The target is an archaeal DUF1801 domain-containing protein: MNQGDSMKNESLLSIWIEAKEVIEPLCEGLPVLTDEPGDWRVETPSGRPFITLRIQKSHVGLYLLPMYYHPHIRPQSMDAYLKGKSTFRFVRTKPLPVDGIQDIIERARAMIGTY

The starting binder is a nanobody: QVQLVESGGGPVEAGGSLRLSCAASGRDASSYYMAWFRQAPGKEREFLSVLSRKGSLLSIADSVKGRFTMSRDPAKITVYLQMNGLKPEDTAVYYCAATKDLIGSVMRSPSGYDDWGQGTQVTVSS

Predicted starting complex, target first:
């Protein structure tokens, strides 16, 4: 086993665990489509995507459909993590922006039913 | 910045158990990441385990996996290290470490942590 790959995988899993711990309580009562290590997907009550949190090759991706439709809900503190219109990427060489994540998920939840 | 005080070390026979504690104090102590390291004589500090702020296991060293269990109290200012099946090679000074911002690429390195306790000695006799 390559030791470097093992340490990278642990780092990405730790980021995923930490992000899920912040986000999951804010999703109480919402349907969970997938709940596996490294792949967590939450839907709105009507079955639309809400959150996807996945380990990728070099980062953890947080996909937020509400942000695609309501880009103004994104706090400026999260700009450094943004890729495209609906995705944040978290890398193992930077701290997880816990406060910003909590803020954007609270705002995103308020958008359920409006997209 | 937090202050860290370890306790619970001492002599123990091989195969025995010990429970170490580390109490954190200071502004926002419950929001810090906390980890255990150890240092045997003449060796560099060795990473043992780190938990998330809420107490989920983020990483544990293979050398102690299955024997050591780290946990965090509900108030999140104290962490524990339950050590079972102790061996003479576990003899070391055990350190608690903390950081406000954990970076995954250095979470198993002493350089990833800003605050350190003075350590508690564990001595395992055969």
């Amino acid at each position: 086993m390559n030791q470097g790959d093992s340490m990278k995988n642990e780092s990405l899993l730790s980021i995923w665990i930490e992000a899920k711990e912040v986000i999951e309580p804010l999703c109480e009562g919402l349907p969970v489509l997938t709940d596996e290590p490294g792949d967590w997907r939450v839907e709105t009550p009507s079955g639309r995507p809400f959150i996807t949190l996945r380990i990728q090759k070099s980062h953890v991706g947080l996909y937020l459909l509400p942000m695609y439709y309501h880009p103004h809900i994104r706090p400026q503190s999260m700009d450094a993590y943004l890729k495209g219109k609906s995705t944040f990427r978290f890398v193992r060489t930077k701290p997880l922006p816990v406060d910003g994540i909590q803020d954007i998920i609270e705002r995103a939840r308020a958008m359920i039913g409006t997209y | 910045q937090v202050q860290l005080v370890e306790s619970g070390g001492g002599p123990v026979e091989a195969g025995g158990s010990l429970r170490l504690s580390c109490a954190a104090s200071g502004r926002d102590a419950s929001s810090y990441y906390m980890a255990w390291f150890r240092q045997a004589p003449g060796k560099e500090r060795e990473f043992l385990s780190v938990l998330s702020r809420k107490g989920s296991l983020l990483s544990i060293a293979d050398s102690v996996k299955g024997r050591f269990t780290m946990s965090r109290d509900p108030a999140k200012i104290t962490v524990y290290l339950q050590m079972n099946g102790l061996k003479p090679e576990d003899t070391a000074v055990y350190y608690c470490a903390a950081t406000k911002d954990l970076i995954g690429s250095v979470m198993r390195s002493p350089s990833g942590y800003d605050d350190w306790g003075q350590g508690t000695q564990v001595t395992v006799s055969s």

The site spans a helical stretch of the target from Glu10 to Pro25, a loop from Arg92 to Pro97, and the adjoining Val98 and Asp99. The nanobody's CDR1 and CDR2 face the helical stretch, while CDR3 reaches both it and the loop. Numbering is sequential along each chain.

All structures and binding changes here are computed predictions, not observations. Each variant makes replacements in the template, the best nanobody so far.

What does S56R/S105D do? Ser56 in CDR2 hydrogen-bonds to target Glu21, and Ser105 in CDR3 hydrogen-bonds to the backbone of target Arg92. Computed binding is about unchanged, so the template stays. Asp105 adds a salt bridge to Arg92 and hydrogen bonds to target Ser11, but Arg56 loses the Glu21 bond and sits near the target's positive Lys20. The effects may cancel.

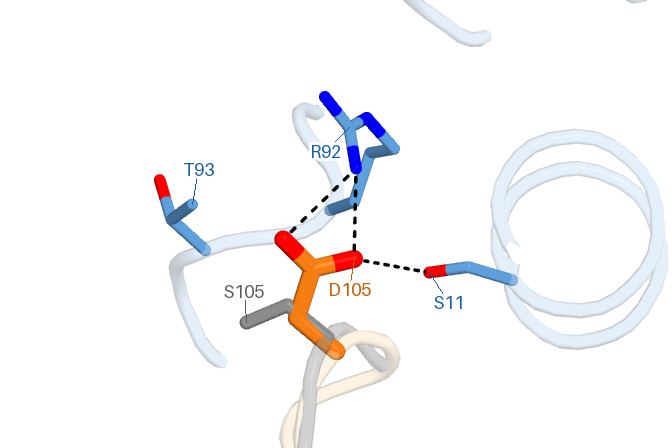
S105D beside target Ser11, Arg92 and Thr93, with the old side chain gray, the new one orange and the target blue. In every panel, a dashed line is a polar contact in that particular model; the text counts only contacts that most of the models share.

How does K54R/V106L fare? Lys54 in CDR2 rests on target Glu21 and hydrogen-bonds to its backbone, while Val106 in CDR3 has no lasting target contact. This variant ranks higher and becomes the template. Arg54 keeps lysine's contacts and also reaches target Val22, whereas Leu106 stays clear of the target. Neither can be credited alone.

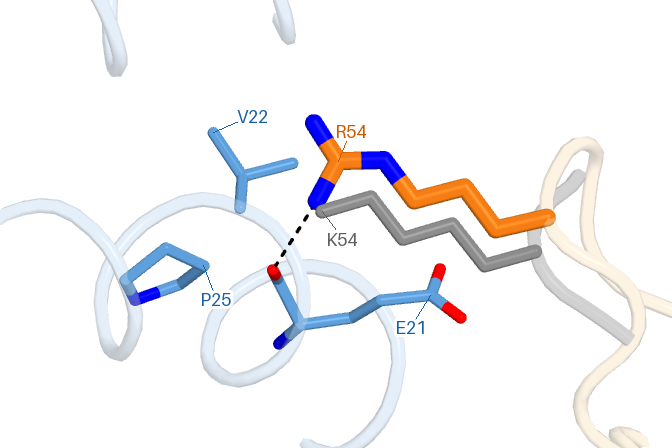
K54R with target Glu21, Val22 and Pro25.

What about Y33W/S105D? Tyr33 in CDR1 leans on and hydrogen-bonds to target Glu18, and Ser105 lies against target Arg92. Predicted affinity increases, and both replacements carry forward. Trp33 preserves the Glu18 contacts, while Asp105 again engages Arg92 and target Ser11. Its complementary charge is a plausible cause, though tryptophan may contribute.

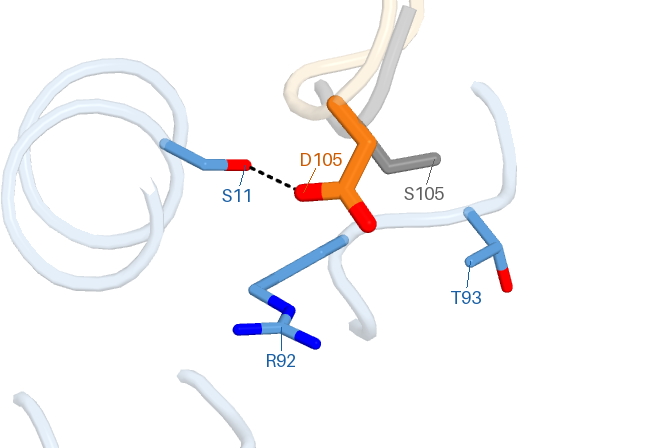
S105D with target Ser11, Arg92 and Thr93.

What happens with S56H/R108E? Ser56 bonds to target Glu21, and Arg108 in CDR3 forms a salt bridge with target Glu10. The variant ranks far lower, with no reliable bound structure. Glu108 would face a like charge and histidine may fit poorly beside Glu21, so either could be responsible.

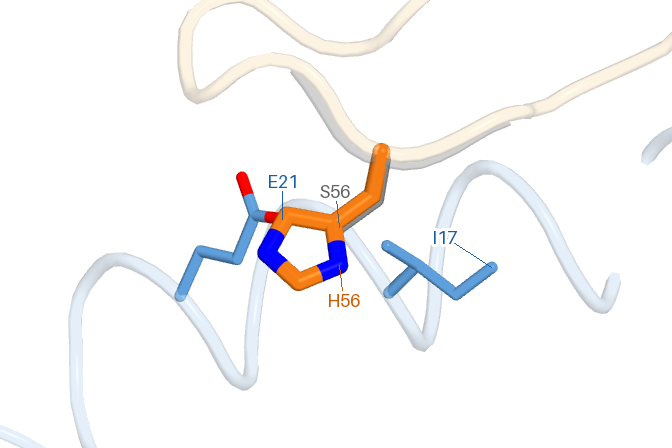
S56H overlaid on the template's pose, with target Ile17 and Glu21.

How about S52T? Ser52 in CDR2 also hydrogen-bonds to target Glu21. Computed binding goes down sharply, and the nanobody's placement becomes uncertain. Threonine retains a hydroxyl, so its extra methyl group may be more than this spot can hold.

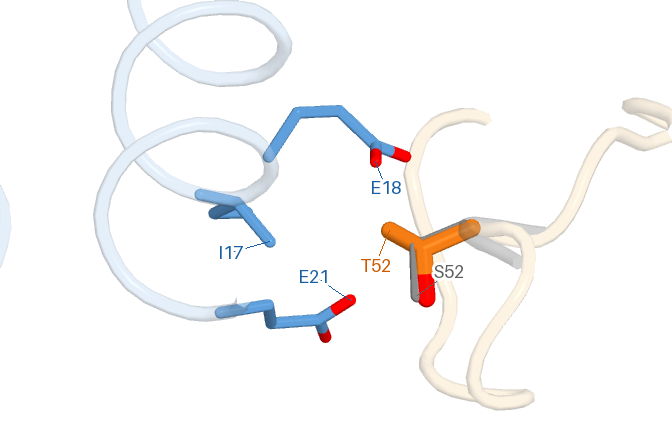
S52T overlaid on the template's pose, with target Ile17, Glu18 and Glu21.

What comes of R53F? Arg53 in CDR2 lies against target Val98. The result is a large predicted loss, without a dependable model of the complex. Phenylalanine could suit a valine, but it probably makes a poor substitute for a flexible, positive side chain near target Glu18 and Glu21.

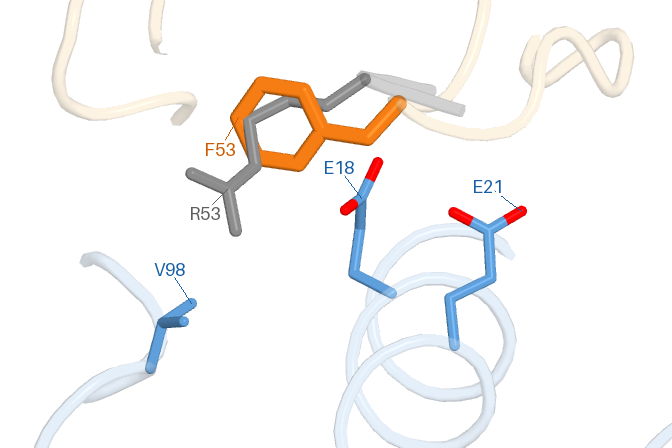
R53F overlaid on the template's pose, with target Glu18, Glu21 and Val98.

What does I103L change? Ile103 in CDR3 nestles against target Thr93, Lys94 and Pro95. Predicted affinity decreases steeply, and no convincing binding arrangement emerges. Leucine is equally large but branches farther from the backbone, suggesting that the target loop needs a particular shape.

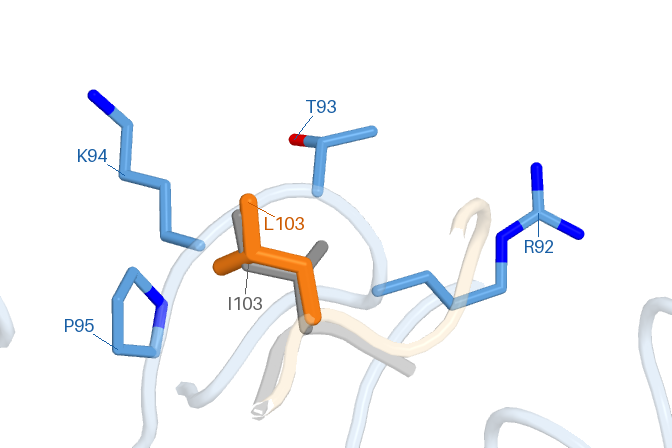
I103L overlaid on the template's pose, with target Arg92, Thr93, Lys94 and Pro95.

And D101N? Asp101 in CDR3 touches target Pro95. Computed binding goes up, making this the template. Asn101 keeps that contact, while its neighbor Leu102 now meets target Glu18 and forms a backbone hydrogen bond with target Leu96. Removing a negative charge may let CDR3 settle closer to this acidic surface.

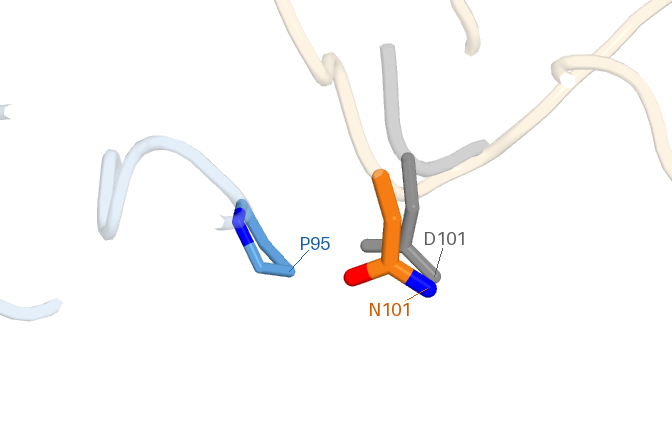
D101N with target Pro95.

Where does S52Y/I103A land? Ser52 bonds to target Glu21, and Ile103 covers target Thr93 through Pro95. It ranks much lower, and its bound position is unresolved. Tyrosine probably crowds the helix while alanine leaves a gap at the loop, though their effects cannot be separated.

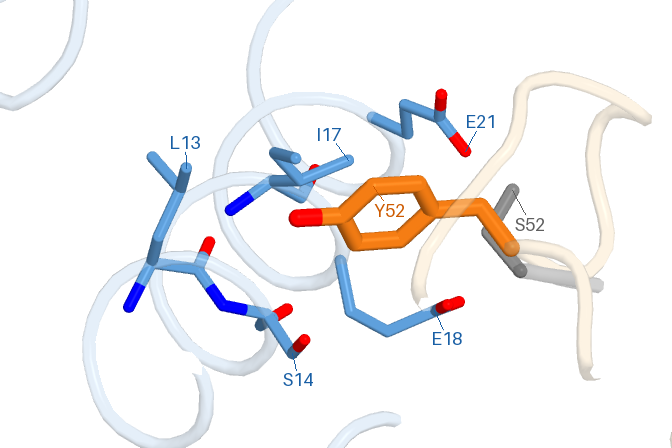
S52Y overlaid on the template's pose, with target Leu13, Ser14, Ile17, Glu18 and Glu21.

What is the effect of R54K? Arg54 rests on target Glu21 and bonds to its backbone. Predicted affinity hardly moves, so arginine stays. Lysine makes the same contacts, and either long, positive side chain seems adequate. The earlier gain may therefore owe something to V106L, although the template has since changed.

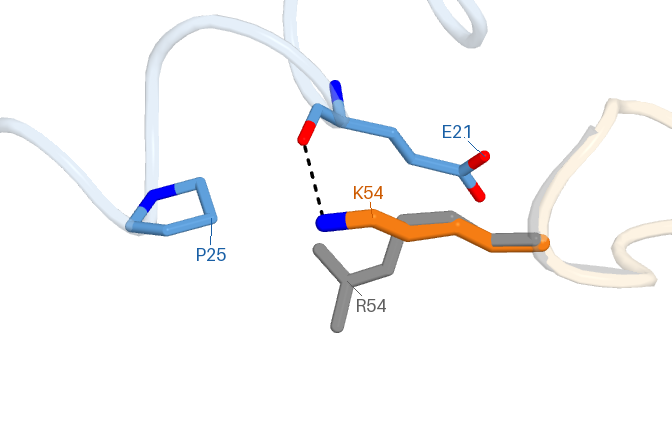
R54K with target Glu21 and Pro25.

How does R53A compare? In this template, Arg53 touches target Val98 and Glu18, holding the latter with a salt bridge and a backbone hydrogen bond. The replacement is predicted to weaken binding greatly. Ala53 only grazes target Glu21, and the nanobody's Trp33, Leu58 and Leu102 each lose a contact. Together with R53F, this suggests that arginine's charge and reach help anchor the interface.

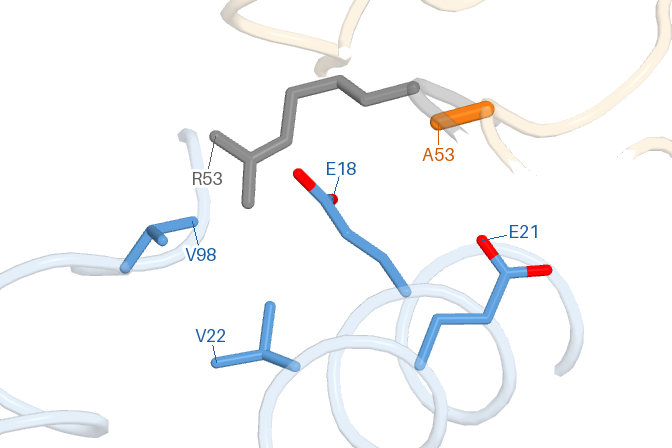
R53A with target Glu18, Glu21, Val22 and Val98.

What follows from G104T? Gly104 in CDR3 hydrogen-bonds through its backbone to target Ser11 and Arg92. The variant ranks about level and is not adopted. Thr104 keeps those bonds, adds more to Ser11, and fits against target Ser14 and Ile15. However, the nanobody's Leu58 loses a bond to Ser14 and Leu102 leaves target Glu18, perhaps offsetting the additions.

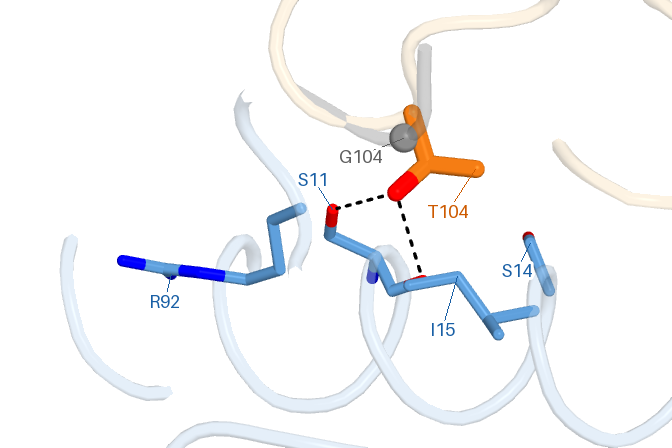
G104T with target Ser11, Ser14, Ile15 and Arg92.

What about S56R/D105I? Ser56 bonds to target Glu21, while Asp105 engages target Ser11 and Arg92. Computed binding goes far down. Arg56 merely brushes target Ile17 and Glu21. Ile105 keeps the backbone bond to Arg92 and touches target Thr93, but gives up the salt bridge and Ser11 bonds. S56R caused no net loss when paired with S105D, so aspartate may have been compensating for it.

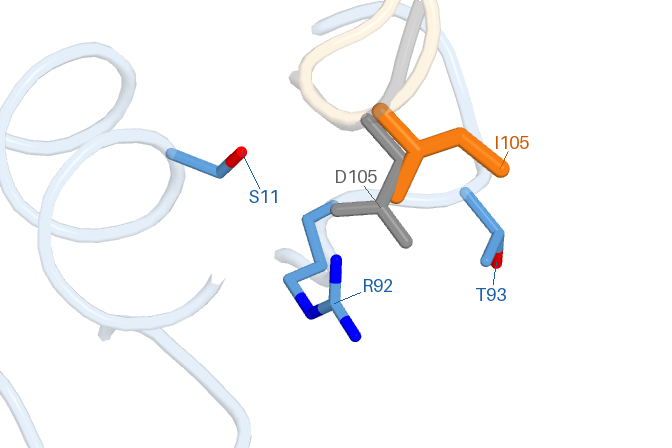
D105I with target Ser11, Arg92 and Thr93.

How does G104E turn out? Gly104 links target Ser11 and Arg92 through its backbone. A large predicted loss follows, with no trustworthy bound arrangement. Since threonine is tolerated, the likely problem is burying a longer, charged side chain against the helix.

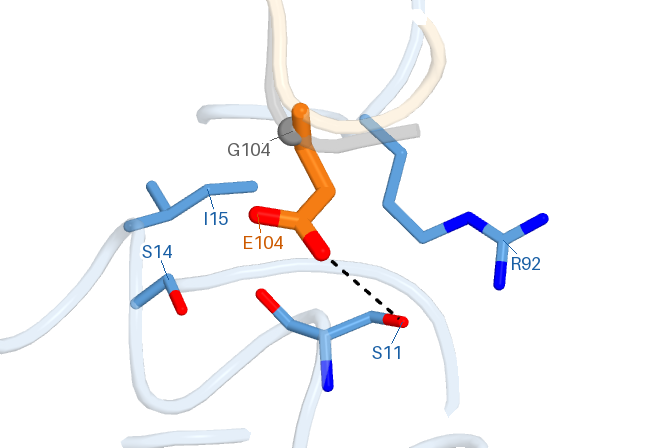
G104E overlaid on the template's pose, with target Ser11, Ser14, Ile15 and Arg92.

What does W33T do? Trp33 hydrogen-bonds to target Glu18 and lies against both it and target Val98. Predicted affinity increases, and the variant becomes the template. Thr33 keeps only the Glu18 contacts, while the nanobody's Arg53 shifts from Val98 toward target Glu21 and Val22. Tyrosine, tryptophan and threonine all bond to Glu18, but the smallest may give Arg53 room to settle.

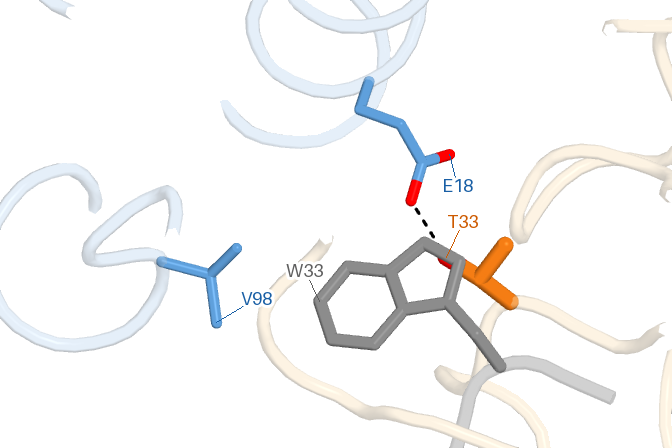
W33T with target Glu18 and Val98.

What happens with S59P? Ser59 in CDR2 touches and hydrogen-bonds to target Glu10. Computed binding holds roughly steady, and serine stays. Pro59 keeps the contact without the hydrogen bond, suggesting that this bond contributes little.

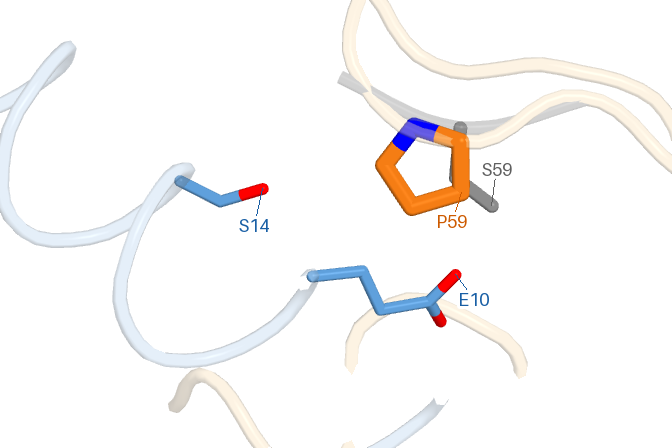
S59P with target Glu10 and Ser14.

The best design overall carries Y33T/K54R/D101N/S105D/V106L and ranks far higher than the start, with a confidently predicted interface: QVQLVESGGGPVEAGGSLRLSCAASGRDASSYTMAWFRQAPGKEREFLSVLSRRGSLLSIADSVKGRFTMSRDPAKITVYLQMNGLKPEDTAVYYCAATKNLIGDLMRSPSGYDDWGQGTQVTVSS

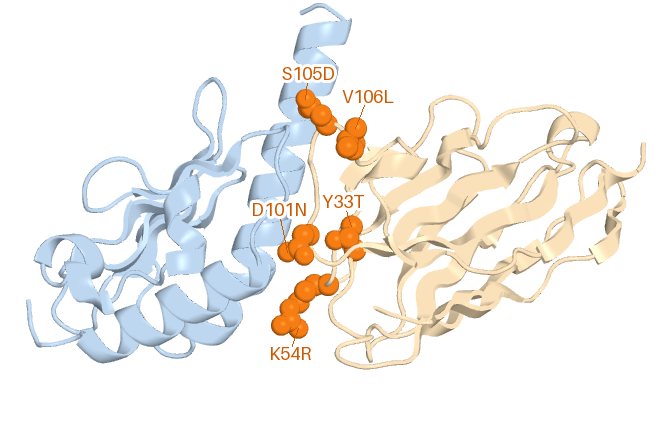
The final complex, with the target pale blue, the nanobody pale orange and side chains that differ from the start as orange spheres.

Along the target's acidic helix, the predictions favor hydrogen-bond donors and well-placed positive charges on the nanobody. Arg53 pairs with target Glu18, supported by a compact, polar Thr33. Small serines at 52 and 56 serve target Glu21, with arginine or lysine at 54. Arg108 pairs with target Glu10, though its contribution is never isolated.

Along the target loop, the predictions favor a neutral Asn101, the branched shape of Ile103, glycine or threonine at 104, and a negative Asp105 facing target Arg92. Backbone hydrogen bonds from the nanobody's Leu102, Gly104 and Asp105 hold CDR3 against this loop.

They argue against enlarging Ser52, swapping Arg53 for a nonpolar residue, reshaping Ile103 or putting glutamate at 104. With less certainty, because these replacements come in pairs, they also disfavor bulk at 56, a hydrophobic residue at 105 and a negative charge at 108.